The target was the DUF2489 domain-containing protein from Paraburkholderia saeva.

Target sequence: MSEEIAVPEGIKNKALWRKHCRKIHARAKDLVEGRLGIIEAARVICLLAIWTRVENEPVFQVFGAIDRETCYLPVGAVRAHWTPEALTREDVVIHASEIRWRNQAIAAAATLVEQYKWAGR

Starting nanobody, numbered sequentially along the chain: EVQLVESGGGLVQTGDSLRLSCAASGSISEFSLMAWFRQAPGKQRELVARVDINGSTDYADFAKVRFTISRDTAKQTVYLQMSSLRPEDTAVYYCAVRLEVDPYWGQGTQVTVSS

In silico complex, binder last:
Amino acid sequence: MSEEIAVPEGIKNKALWRKHCRKIHARAKDLVEGRLGIIEAARVICLLAIWTRVENEPVFQVFGAIDRETCYLPVGAVRAHWTPEALTREDVVIHASEIRWRNQAIAAAATLVEQYKWAGR
Amino acid sequence: EVQLVESGGGLVQTGDSLRLSCAASGSISEFSLMAWFRQAPGKQRELVARVDINGSTDYADFAKVRFTISRDTAKQTVYLQMSSLRPEDTAVYYCAVRLEVDPYWGQGTQVTVSS
């Protein structure tokens, strides 16, 4: 059973911080369970890590590395603004990145599901 | 919706400096990331530099010494200061930002470095 972590120094809005921790747990679970793609998960988990002051922990650095490599690839809703020809080219890079990172991303997300289980209650 | 306008590109000589600007025309309070990419003819688009919401920067290896990314969050503008330019820096340079997790791209500005 995971325990709630201490609120980081400098956090002014503790309720918002807890909301972001709940989102870390939820997005990590979505990735593990296949509802969220690896690149999208890396984007949202990196942002949440910055907001909760945990971006330098090893488990979050996995998502940081993925996001650094893939940060502007057209995944998710923004694909509707891309031409089919451009998407065909970018999907090659997207697929290759997802294959390369899958095992590490799933392992990191599983760790986060356990670490942040306290926030999901 | 975010619209981005790049400026500052052009034709320069080897060894010259050039400053690119990217202004966001939409009114937003903060971007989660701002970045520059470049694409030379026949090559894949590649990251040059990025800066996150906390001001932390990350550079491609080719850019670490010669290029500096900065931003003015009050103006919602990101800059790329390029120095010691070389012919291999010839490319279209694209500004990109993220609003939360959604990326937006500018249309690019051409930088051409002649020998």

All structures and changes in binding described here were computed, not measured.

## Mutant 1: S32->N

The binder's S32, in CDR1, rested against the target's L47. For the S32->N variant, the predicted strength of binding shrank relative to the starting design, the initial baseline. No reliable bound structure emerged. A larger polar side chain may have fitted poorly beside the leucine.

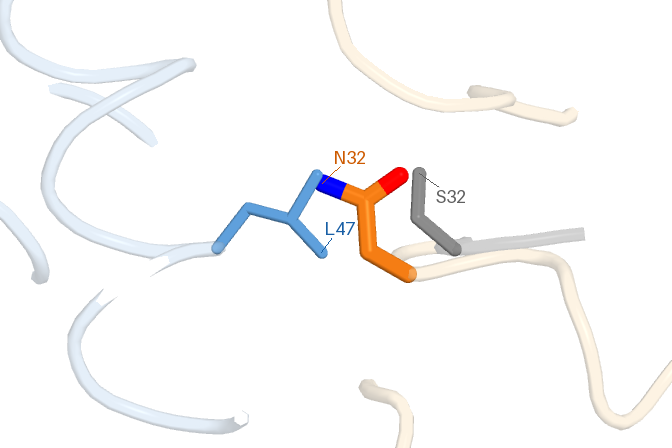
S32->N beside the target's L47, with the old side chain gray, the new one orange and target residues blue. Here and below, any dashes link polar atoms that lie close in one sampled model; some don't hold up in repeat predictions, and the text doesn't count them.

## Mutant 2: R50->K

In CDR2, the binder's R50 formed a salt bridge with the target's D67 and lay against its R68. With R50->K in place, the binder was predicted to underperform the baseline, and its placement became uncertain. Lysine kept the charge, so arginine's reach or its broad guanidinium group probably mattered.

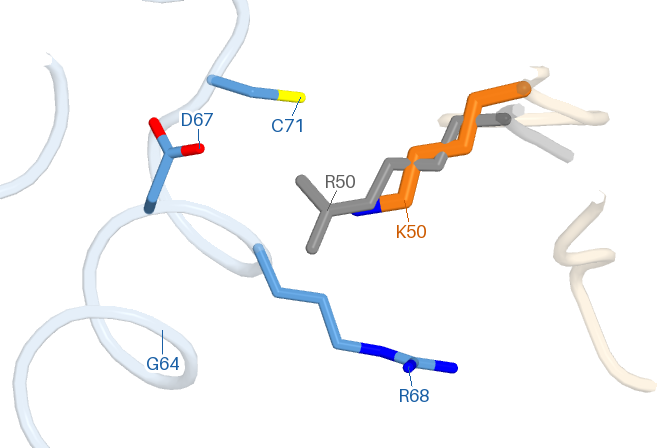
R50->K with the target's G64, D67, R68 and C71.

## Mutant 3: D102->N

The binder's D102, in CDR3, leaned on the target's V78. D102->N rendered the binder neither more nor less potent in the prediction. Asparagine, similar in shape, kept that contact, suggesting that the charge contributed little in this setting. The substitution was not kept.

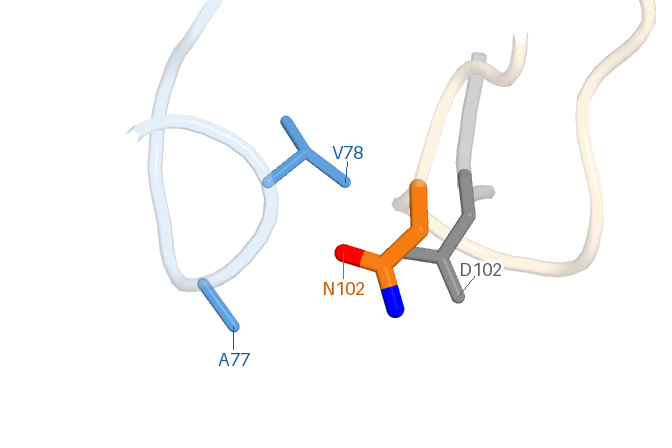
D102->N with the target's A77 and V78.

## Mutant 4: N54->D

The binder's N54, in CDR2, only grazed the target's I50 and E55. For the N54->D variant, computed binding weakened, and no dependable complex was found. A new negative charge near E55 may have been repelled.

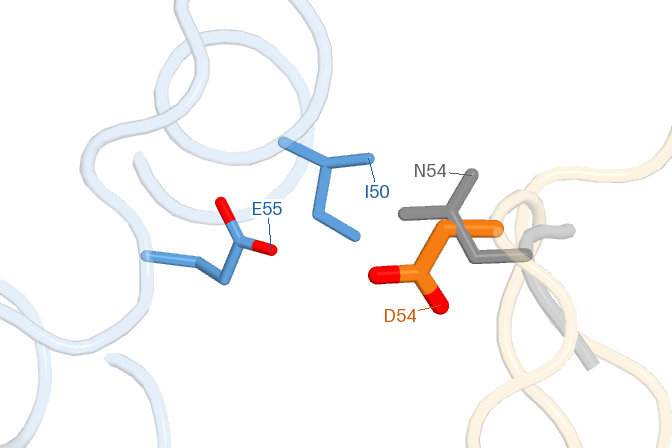
N54->D with the target's I50 and E55.

## Mutant 5: V97->P

The binder's V97, at the base of CDR3, had no consistent contact with the target. With V97->P in place, modelled binding fell below the baseline, and the binding mode was unresolved. Contacts did not explain this, though proline removes a backbone hydrogen-bond donor and could have distorted the loop.

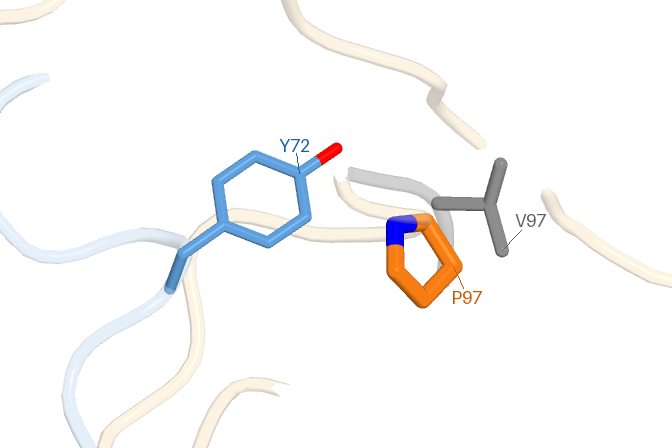
V97->P laid onto the earlier design's pose, with the target's Y72.

## Mutant 6: S32->D

This substitution returned to the binder's S32, which touched the target's L47. S32->D lowered the binder's predicted potency and left no trustworthy pose. Like asparagine, aspartate is larger and more polar than serine, and either property could have been unwelcome against a hydrophobic residue.

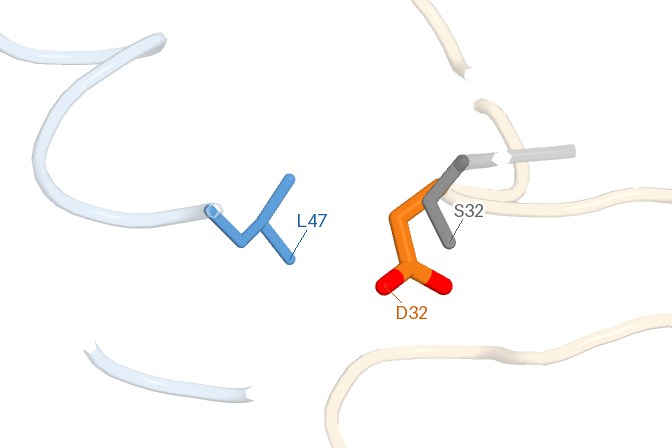
S32->D beside the target's L47.

## Mutant 7: I53->W + A96->I + R98->L

The binder's I53, in CDR2, brushed the target's I50 and W51. In CDR3, A96 made no lasting contact, while R98 formed a salt bridge with the target's D67 and lay against the like-charged R43. For the triple variant, the predicted strength of binding declined, with no convincing placement. Losing the salt bridge was a plausible cause, as was the added bulk at 53 or 96, but these could not be separated.

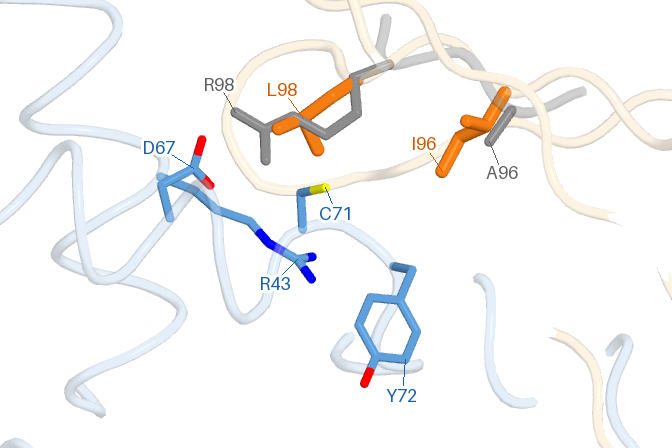
R98->L and A96->I with the target's R43, D67, C71 and Y72.

## Mutant 8: R50->G

The binder's R50 paired with the target's D67 and rested on R68. With R50->G in place, the binder was expected to bind less well than the baseline, and its position was again unsettled. Glycine left no side chain for either contact. Together with the lysine result, this suggested a need for arginine itself.

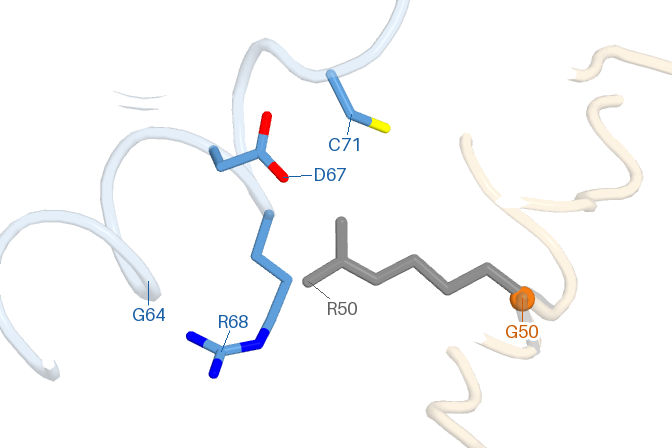
R50->G laid onto the earlier design's pose, with the target's G64, D67, R68 and C71.

## Mutant 9: P103->V

The binder's P103, in CDR3, sat against the target's V78. P103->V made the binder more potent in the prediction and became the baseline.

The valine only skimmed the target's R43, C71 and V78, but its neighbours rearranged. The binder's E100 met V44, its V101 moved from R43 and V44 to V75, and its D102 gained a hydrogen bond to the backbone of A77. Removing proline's constraint probably let the loop settle into a better fit.

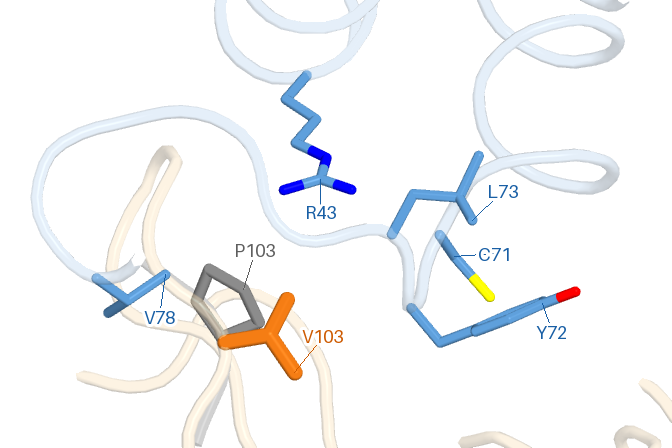
P103->V with the target's R43, C71, Y72, L73 and V78.

## Mutant 10: D102->N

The binder's D102 now hydrogen-bonded to the backbone of the target's A77 and V78, besides leaning on V78. For the D102->N variant, computed binding weakened. Asparagine held no stable contact, and the binder's E100, V101 and Y104 lost their contacts with V44, V75 and V78, respectively. In this rearranged loop, a carboxylate may have been the better anchor for the target's backbone.

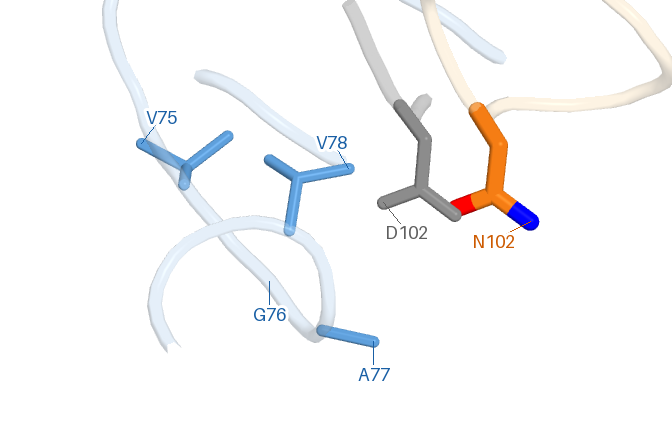
D102->N with the target's V75, G76, A77 and V78.

## Mutant 11: L33->M

The binder's L33, in CDR1, lay against the target's C71. With L33->M in place, the binder was predicted to outbind the baseline, and the substitution was carried forward.

Methionine kept the C71 contact. The binder's R50 gained contact with C71 and a hydrogen bond to the backbone of R68, and its R98 bonded to the backbone of C71, although V101 left V75. The flexible, unbranched side chain may have let both arginines approach more closely.

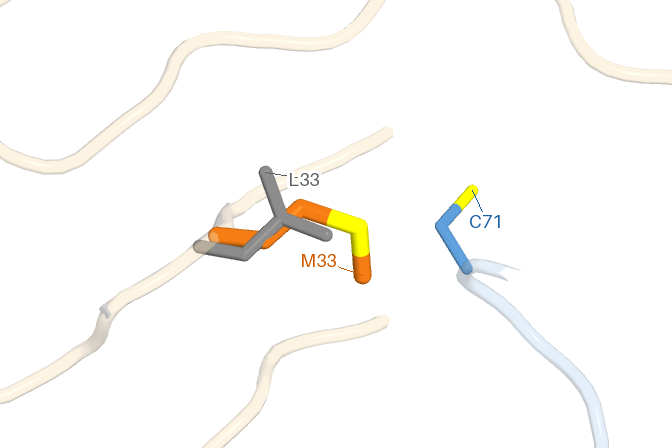
L33->M beside the target's C71.

## Mutant 12: S32->N + S56->R + D102->N

The binder's S32 touched the target's L47, its S56 in CDR2 had no regular partner, and its D102 bonded to the backbone of A77 and V78. Together, the substitutions rendered the binder far less potent in the prediction, with no credible complex. S32->N and D102->N had each been unfavorable alone on an earlier baseline, so both may have contributed. The effect of S56->R was not isolated.

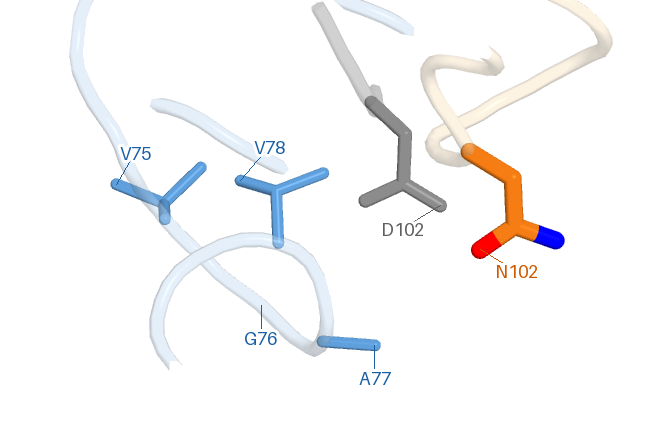
D102->N, one of three substitutions, with the target's V75, G76, A77 and V78.

## Mutant 13: D102->N

With M33 present, the binder's D102 still held the backbone of the target's A77 and V78. For the D102->N variant, the modelled strength of binding dropped. Asparagine stayed against V78 but lost both hydrogen bonds, which likely accounted for the decline.

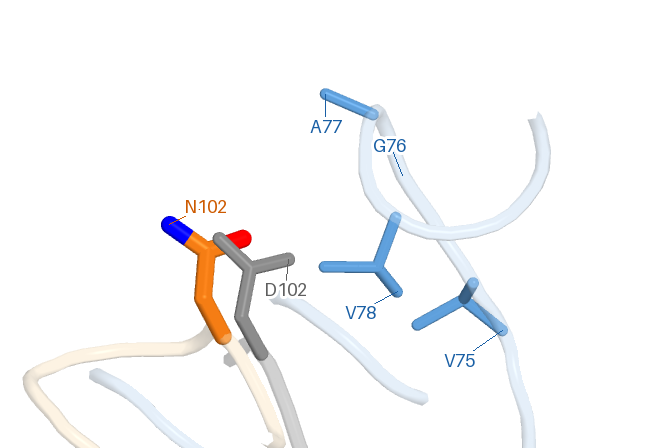
D102->N alone, with the target's V75, G76, A77 and V78.

## Mutant 14: D52->L + S56->R + D102->N

In the binder's CDR2, D52 grazed the target's I50 and S56 had no firm contact, while D102 in CDR3 bonded to the backbone of A77 and V78. With all three substitutions in place, predicted binding surpassed the baseline, and all three were kept.

L52 had no steady partner, and R56 barely reached the target's N56. N102 retained the hydrogen bond to A77 and the contact with V78. The binder's R50 regained its D67 salt bridge while giving up its C71 contact and its bond to the R68 backbone. The backbone of the binder's Y59 bonded to R68, and V103 lost contact with Y72. Since D102->N alone had been unfavorable on this baseline, the CDR2 changes may have helped by reseating that loop, but no single substitution could be credited.

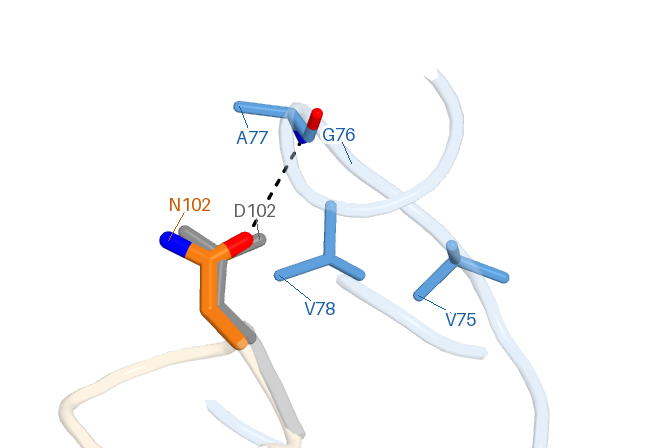
D102->N, made alongside two CDR2 substitutions, with the target's V75, G76, A77 and V78.

## Mutant 15: R98->Y

The binder's R98 formed a salt bridge with the target's D67 while lying against the positively charged R43. R98->Y left the binder far less potent in the prediction.

Tyrosine made only glancing contact with R43, D67 and C71, and the binder shifted. Its L52 reached the target's L47 and I50, but M33, F37 and R50 lost their contacts with C71, Y72 and R68, respectively. As with the mutant containing L98, the result suggested that the salt bridge outweighed any repulsion from R43.

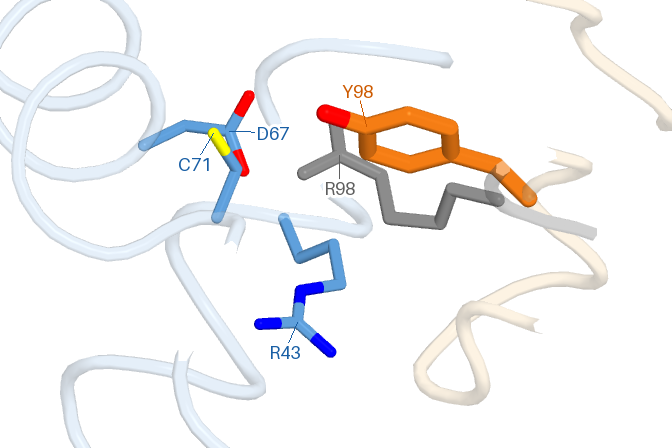
R98->Y with the target's R43, D67 and C71.

## Mutant 16: V101->D

The binder's V101, in CDR3, rested on the target's R43 and hydrogen-bonded to it through its own backbone. For the V101->D variant, predicted binding fell sharply.

Aspartate only brushed R43 and V78. The binder's Y104 lost V78, although its N54 gained a hydrogen bond to E55. An opposite charge near R43 apparently could not replace valine's nonpolar contact, and the target's nearby E40 may have repelled it.

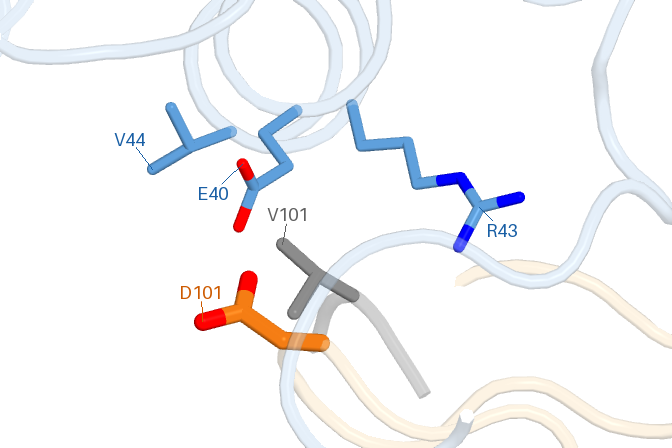
V101->D with the target's E40, R43 and V44.

## What the predictions favored

The best design was mutant 14, carrying L33->M + D52->L + S56->R + D102->N + P103->V. It had a confidently modelled interface and was predicted to bind far better than the start.

Final sequence: EVQLVESGGGLVQTGDSLRLSCAASGSISEFSMMAWFRQAPGKQRELVARVLINGRTDYADFAKVRFTISRDTAKQTVYLQMSSLRPEDTAVYYCAVRLEVNVYWGQGTQVTVSS

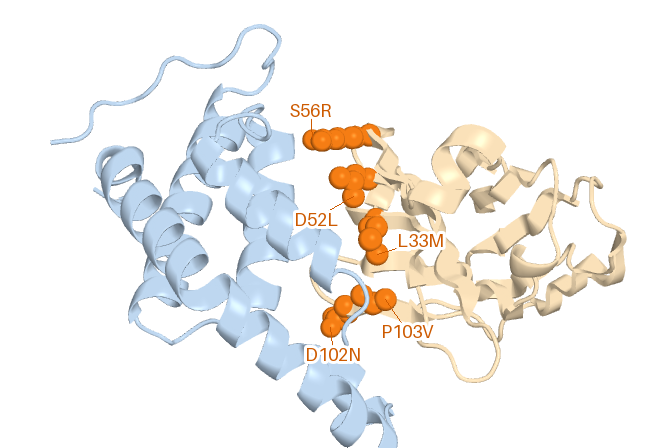
The final complex, with the target pale blue, the binder pale orange and side chains that differ from the start as orange spheres.

The predictions favored arginines at binder positions 50 and 98, both paired with the target's D67, with the binder's D58 and the backbone of Y59 engaging R68. Around this polar centre, they favored methionine at 33 against C71 and valine at 101 against R43. The framework aromatics F37 and W105 covered the target's Y72, I53 covered L47 and I50, and Y104 covered V78, though none of these was tested alone.

In CDR3, valine was preferred to proline at 103, and position 102 suited a side chain able to hydrogen-bond to the backbone of the target's A77. Asparagine there was part of an improvement only alongside L52 and R56.

The predictions argued against replacing either arginine, putting a larger polar residue at 32, introducing proline at 97, or placing aspartate at 54 or 101.